Side-chain substitutions in a minibinder against GldH

The target is the bacterial gliding motility lipoprotein GldH.

Target sequence: MVNNLFRILIFLIIMISCNEKKLIDKFKDFDQRGWISNTPSIFNFSTKDLDYITNVSLRIKYDIEYPYQNLYYNFNILDSIDTIVKKELNEMILFDEINGKPLGSGISKTFILDEKIIENLTLKKNSSFSIHIYQKMREKNLIGIKSIGVLVKKN

Starting binder sequence: NEEARKKYEELIEKAKEGIKEVEEGGDIEELVDIRKSIVLDSMALKKATAGDEDLEEVKKELSALLKEFREKLKEMQ

The two are predicted to dock like this:
């Protein structure tokens, strides 16, 4: 009886482990110089021998002391030949526009906000991709964004 | 600080004009960019006038208008 429960538990653990479908789940931290204008945050990833249908999320870790309520950004995805996604004039709201409360998850001084920005993006098999993200806040050195991350996940 | 108040009032008028243009069916991509310009100018002005309690009314009015502008643009997309 105890051996059968242990076997069931091991089987469930194995089943959970086999279902993870993340192509990239990464953050890049900014140092004390901040996020430099005209310098993209770059995330590289590849597909294997299957086409993927994916969702793309942008993740922002930001400080309570970040001086703005929003973040303007450009978000591009390139393959080896061309730009396959070009999203400009994007705005992520980081603090409530009226009451100023942080909209990200956190307790004290640092908050994280996760936003799905692209749904059902087809990525061809055996391909390499590069995600380029620029801040567009008119700051040469944008201070208060701790890190920026991308999640590309199979549907 | 009379000069700062005038700058806030100019941004308020630009935001009101932008909202009107959305309602009249203006070019949405151009209006998104116009709103972005107003938001960024507002941020620079708020930074320069931090702690000035005499300007709180115009700051709140501008913030409310920029929220309305964003919401109307979203409705048209």
């Amino acid at each position: 009886m105890v051996n059968n429960l242990f076997r069931i538990l091991i089987f469930l653990i194995i089943m959970i482990s086999c279902n993870e479908k993340k192509l990239i789940d990464k953050f890049k931290d900014f140092d004390q110089r901040g996020w430099i204008s005209n310098t993209p945050s770059i995330f590289n990833f590849s597909t294997k021998d299957l086409d993927y249908i994916t969702n793309v999320s942008l993740r922002i870790k930001y400080d309570i002391e970040y001086p703005y309520q929003n973040l303007y950004y450009n978000f591009n995805i390139l393959d080896s030949i061309d730009t396959i996604v070009k999203k400009e004039l994007n705005e992520m709201i980081l603090f409530d526009e009226i009451n100023g409360k942080p909209l990200g998850s956190g307790i004290s001084k640092t908050f994280i906000l996760d936003e799905k920005i692209i749904e059902n993006l087809t990525l061809k098999k055996n391909s390499s991709f590069s995600i380029h993200i620029y801040q567009k806040m008119r700051e040469k050195n944008l201070i208060g964004i701790k890190s920026i991350g991308v999640l590309v996940k199979k549907n | 600080n009379e000069e700062a108040r005038k700058k806030y009032e100019e941004l308020i008028e630009k935001a009101k004009e932008g909202i009107k243009e959305v309602e009249e069916g203006g070019d949405i991509e151009e209006l998104v960019d116009i709103r972005k310009s107003i938001v960024l100018d507002s941020m620079a002005l708020k930074k320069a006038t931090a702690g000035d309690e005499d300007l709180e009314e115009v700051k709140k009015e501008l913030s409310a208008l920029l929220k309305e502008f964003r919401e109307k643009l979203k409705e048209m997309q």

All structures and outcomes described here are model predictions rather than experimental results.

The first mutant carries D33E in the binder's second helix, where Asp33 only grazes the target's Leu89. Given this mutation, the model expects improved binding. Glu33 rests against Leu89, probably because its extra methylene group extends its reach. The mutant becomes the parent, the design on which further mutations are made and judged.

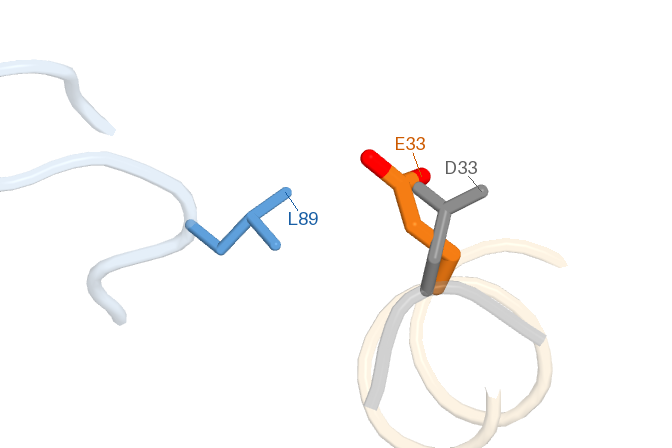
D33E beside the target's Leu89, with the old side chain in gray, the new one in orange and the target residue in blue. In every panel, a dashed line is a polar contact in that particular model; the text goes by what most predictions agree on, which may be fewer bonds.

V32K replaces the neighbouring Val32, which also lies against the target's Leu89. Binding under this mutation is predicted to improve. Lys32 keeps the same partner, so the contacts do not explain the gain. The mutation is carried forward.

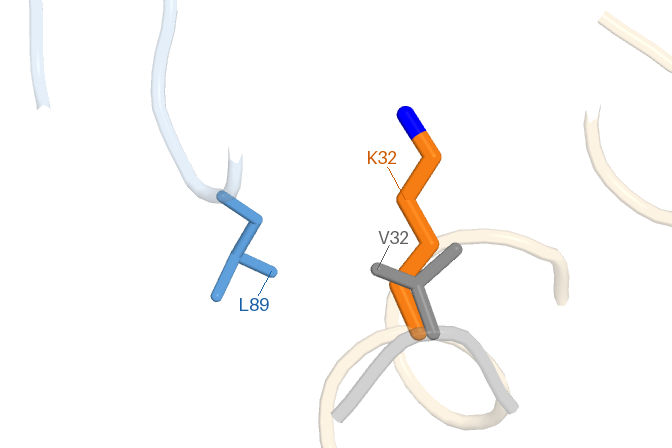
V32K beside the target's Leu89.

E33W places a large aromatic side chain where Glu33 meets the target's Leu89. All told, this mutant is expected to bind about as well as the parent. Trp33 also leans on Leu89, suggesting that bulk adds little once the leucine is within reach. The parent keeps Glu33.

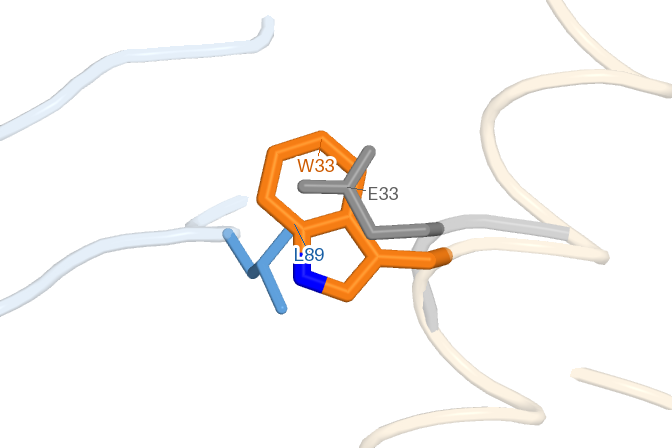
E33W with the target's Leu89.

L40V shortens Leu40, a second-helix residue that sits against the target's Tyr72 and Arg138. Predicted affinity falls sharply. Val40 still touches Arg138 but not Tyr72, and although the binder's Lys36 gains contact with the target's Leu89, its Asp41 loses a salt bridge to Arg138. Valine appears too short to span the aromatic ring and the arginine, and Leu40 stays.

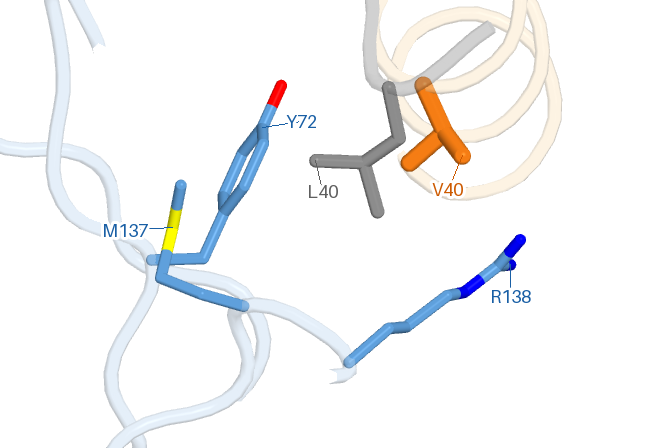
L40V among the target's Tyr72, Met137 and Arg138.

M43Q introduces an amide further along the same helix, where Met43 contacts the target's Tyr68, Gln69 and Asn70. Given M43Q, the model expects stronger binding. Gln43 lies along Gln69 and hydrogen bonds to its backbone and to Asn70, so an amide plausibly suits this polar patch better than a thioether. Other contacts rearrange and may contribute, including new hydrogen bonds from the binder's Lys32 to the target's Glu88 backbone and from the binder's Ser37 backbone to the target's Arg138. This mutant becomes the parent.

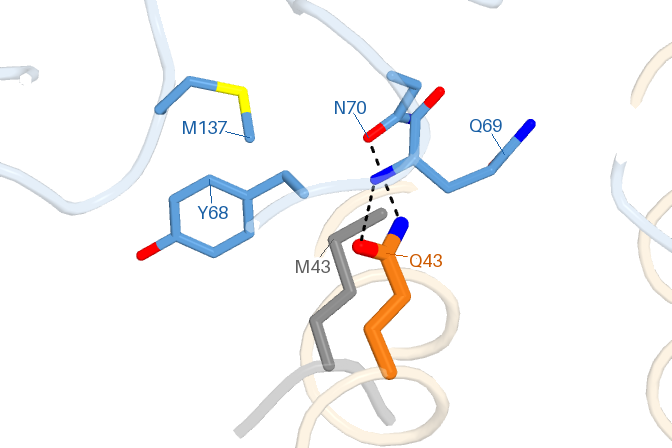
M43Q with the target's Tyr68, Gln69, Asn70 and Met137.

L40V is now made in the parent containing Gln43, where Leu40 still meets the target's Tyr72 and Arg138. Modelled binding is severely impaired. Val40 again misses Tyr72, the binder's Ser37 and Asp41 lose their bonds to Arg138, and its Gln43 releases the target's Gln69 backbone. The polar contacts nearby seem to depend on the leucine, which is retained.

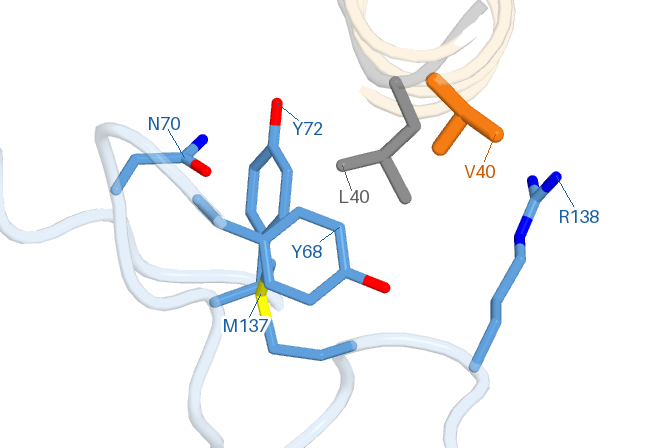
L40V with the target's Tyr68, Asn70, Tyr72, Met137 and Arg138.

In the binder's third helix, R70S removes an arginine that forms salt bridges with the target's Glu91 and Glu97. Overall, the mutant is predicted to bind much as the parent does. Ser70 has no lasting contact with the target, while the binder's Lys36 reaches the target's Met137 and its Lys46 bonds to the Glu97 backbone. These gains may offset the loss, or the salt bridges may be worth little. Arg70 stays.

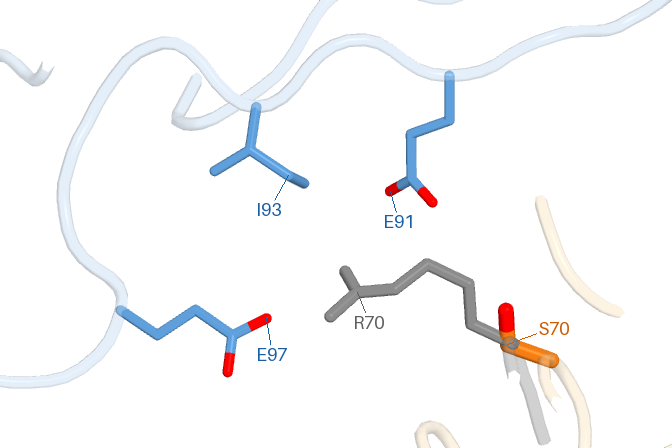
R70S near the target's Glu91, Ile93 and Glu97.

L40Q puts a neutral, polar side chain where Leu40 touches the target's Tyr72 and Arg138. Computed affinity worsens. Gln40 keeps both contacts and adds a hydrogen bond to Arg138, but among other shifts the binder's Lys32 leaves the target's Glu88 and Leu89. The new bond probably fails to repay the cost of replacing a hydrophobic group with a partly buried amide. The parent is unchanged.

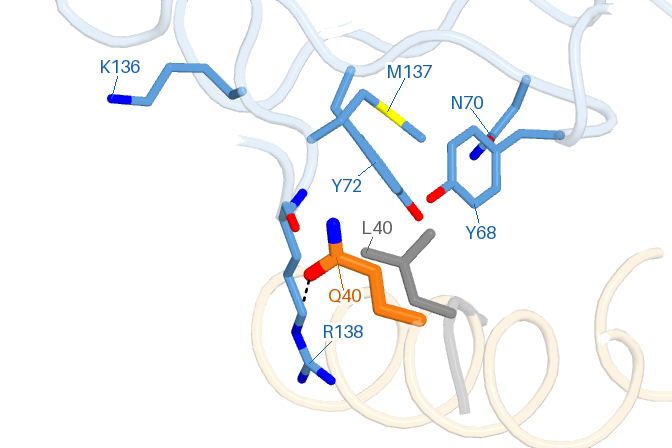
L40Q among target residues including Tyr72, Met137 and Arg138.

R35K exchanges one basic residue for another in the second helix, where Arg35 hydrogen bonds to the target's Tyr72 and pairs with its Glu91. With this exchange, the model expects essentially unaltered binding. Lys35 reproduces both interactions, which suggests that either long, positive side chain can serve. Arg35 is kept.

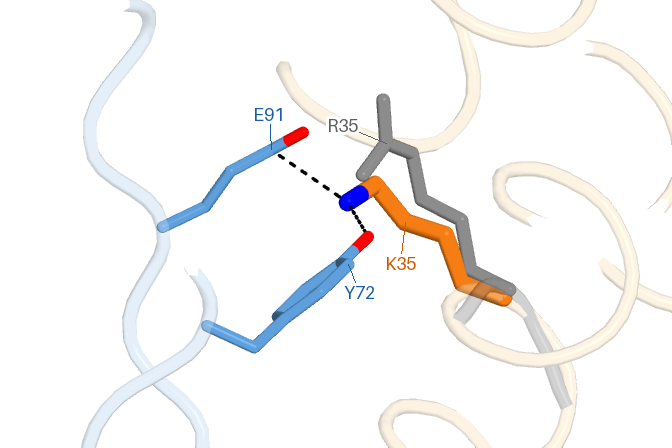
R35K with the target's Tyr72 and Glu91.

K36I alters the adjacent Lys36, which lies against the target's Tyr72 and Leu89 and hydrogen bonds to the backbone of its Lys136. Binding under K36I is predicted to be impaired. Ile36 preserves the nonpolar contacts but cannot make the hydrogen bond, and the binder's Lys32 and Glu33 lose touch with Leu89. Salt bridges gained elsewhere apparently do not make up for lysine's amino group. The mutation is discarded.

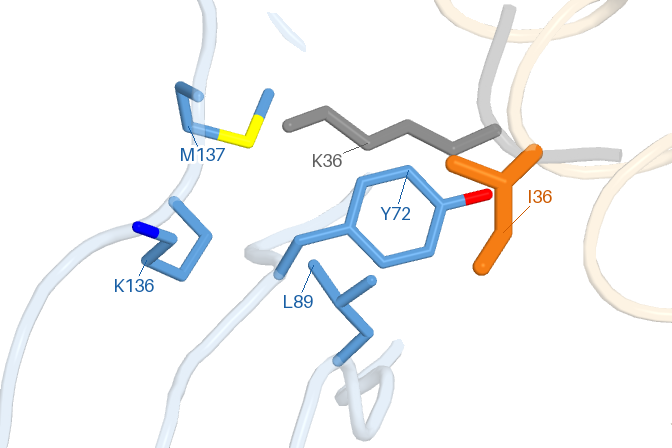
K36I with the target's Tyr72, Leu89, Lys136 and Met137.

L40R brings a long, positively charged side chain to the site where Leu40 meets the target's Tyr72 and Arg138. All told, this mutant is expected to bind far more weakly. Arg40 merely brushes Arg138 and the binder shifts on the target, with its Val39 leaving Tyr72 and its Ser37 and Asp41 releasing Arg138. Crowding and repulsion between the arginines are likely causes. Leu40 remains.

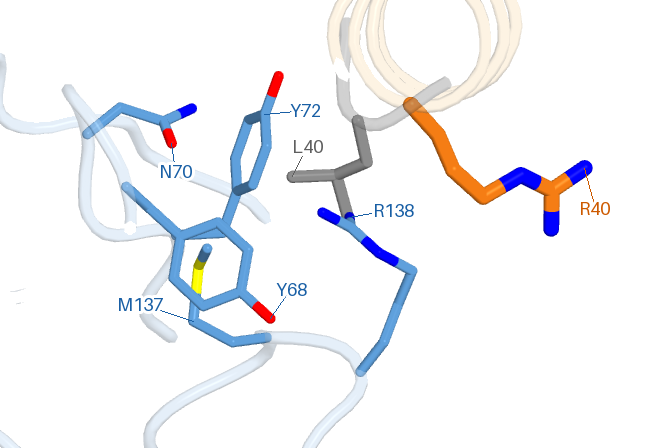
L40R among target residues including Tyr72, Met137 and Arg138.

Q43H substitutes an imidazole ring for the amide that bonds to the target's Asn70 and Gln69 backbone. Predicted affinity is roughly maintained. His43 gives up those bonds and settles against the target's Pro67 and Tyr68, while the binder's Arg35 gains a salt bridge to the target's Glu97. One set of contacts seems to substitute for the other, and the parent keeps Gln43.

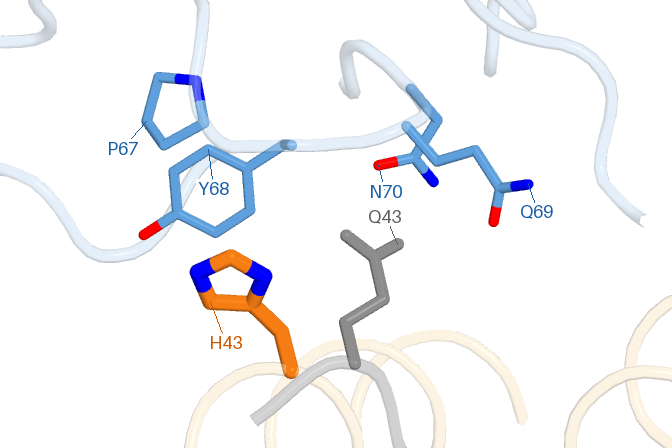
Q43H beside the target's Pro67, Tyr68, Gln69 and Asn70.

L40E introduces a negative charge in place of the leucine adjoining the target's Tyr72 and Arg138. Given L40E, the model expects greatly diminished binding. Glu40 forms a salt bridge with Arg138 but loses Tyr72, and hydrogen bonds from the binder's Ser37 to Arg138 and from its Gln43 to the target's Gln69 disappear. Complementary charge appears to be a poor substitute for hydrophobic contact here, and the mutation is not kept.

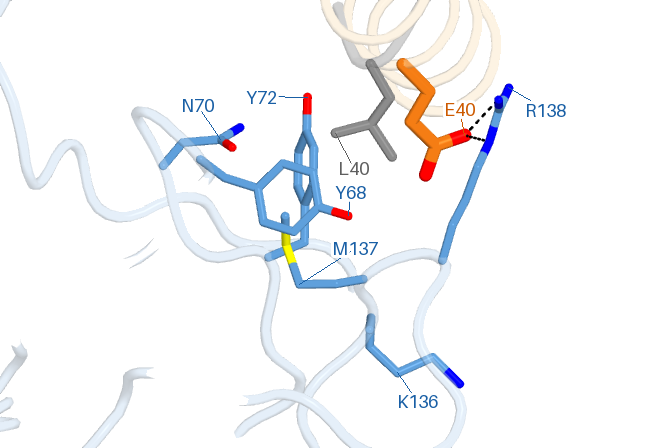
L40E among target residues including Tyr72, Lys136 and Arg138.

K36D shortens Lys36 and reverses its charge, at a position touching the target's Tyr72, Leu89 and Lys136 backbone. Binding under this mutation is computed to be much weaker. Asp36 still contacts Tyr72 and Leu89 and even hydrogen bonds to the tyrosine, but the binder moves and its Lys32 and Glu33 part from Leu89. Like isoleucine, aspartate cannot donate a side-chain hydrogen bond to the Lys136 backbone, which may underlie both results. Lys36 stays.

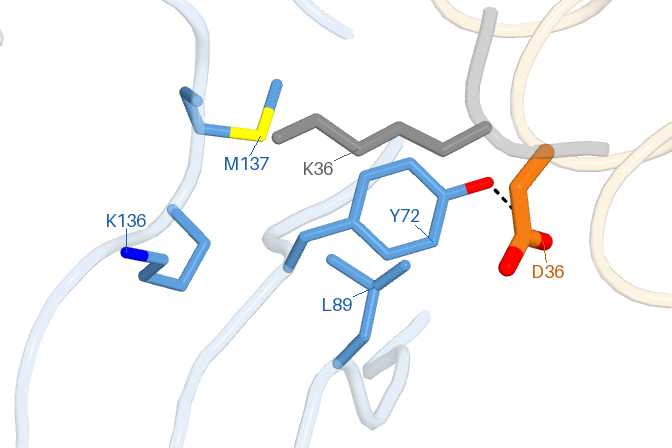
K36D with the target's Tyr72, Leu89, Lys136 and Met137.

D41W replaces the second-helix aspartate that pairs with the target's Arg138. On balance, the mutant is predicted to bind more weakly. Trp41 finds no stable partner on the target, and the binder's Lys36 now lies close to the similarly charged Arg138. Removing the carboxylate probably leaves this positive region less well balanced, and Asp41 is retained.

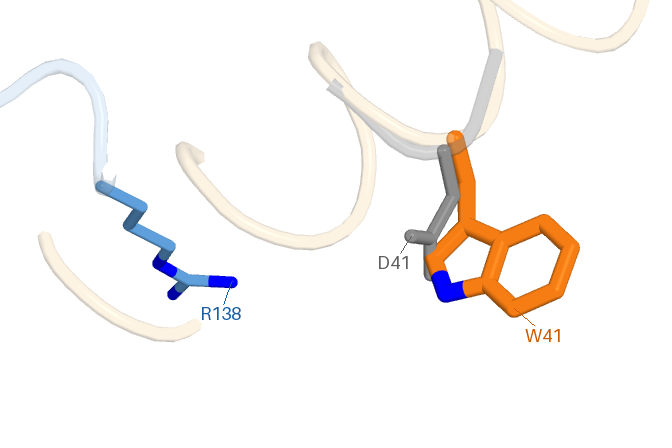
D41W beside the target's Arg138.

A44D adds a carboxylate one helical turn beyond Asp41, where Ala44 makes no persistent contact with the target. Predicted affinity improves. Asp44 forms a salt bridge with the target's Arg138, and the binder's Lys47 pairs with the target's Glu139. Better charge matching along this target loop seems to outweigh hydrogen bonds lost at the binder's Lys32, Ser37 and Gln43. The mutation is carried forward.

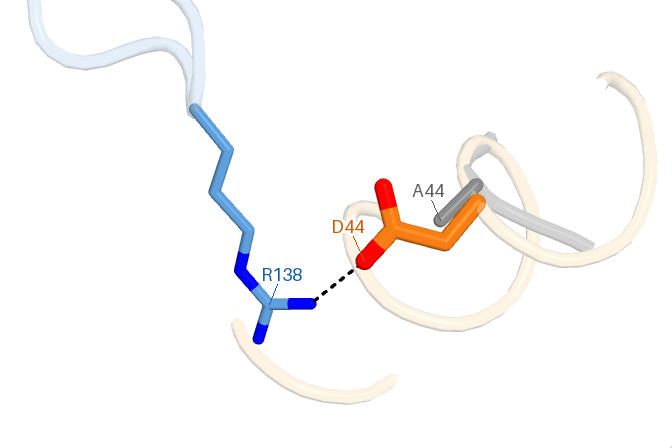
A44D beside the target's Arg138, with the old binder superimposed on the new pose.

The best design combines V32K, D33E, M43Q and A44D. It is predicted to bind far better than the starting design, and its interface is modelled with confidence.

Final binder sequence: NEEARKKYEELIEKAKEGIKEVEEGGDIEELKEIRKSIVLDSQDLKKATAGDEDLEEVKKELSALLKEFREKLKEMQ

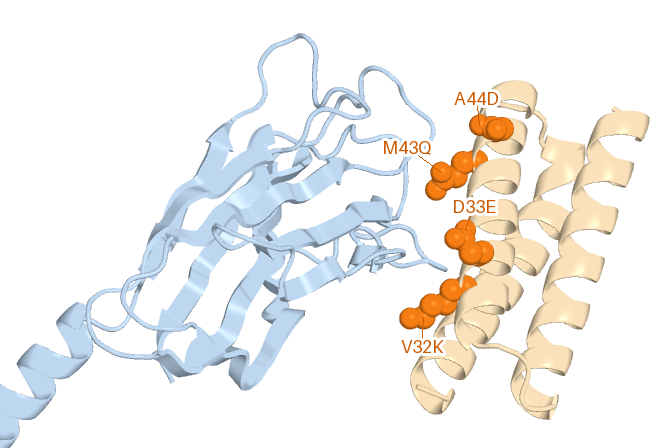
The final complex, with the target in pale blue, the binder in pale orange and the side chains that differ from the start as orange spheres.

Against GldH, the predictions favor an interface carried by the binder's second helix. Position 40 does best with leucine, a hydrophobic residue long enough to meet the target's Tyr72 and Arg138, with the binder's Val39 also against the tyrosine. Position 36 prefers lysine, which reaches the target's Lys136 backbone, and positions 41 and 44 prefer aspartates that pair with Arg138. Near the target's Leu89, lysine is favored over valine at binder position 32, and glutamate or tryptophan over aspartate at 33.

Other binder sites allow some latitude: glutamine or histidine serves at 43, arginine or lysine at 35, and the third helix tolerates serine at 70. The predictions argue against a shorter, polar or charged residue at 40, a nonpolar or acidic one at 36, and a bulky aromatic in place of Asp41. A new hydrogen bond or salt bridge at 36 or 40 does not make up for the interactions it displaces.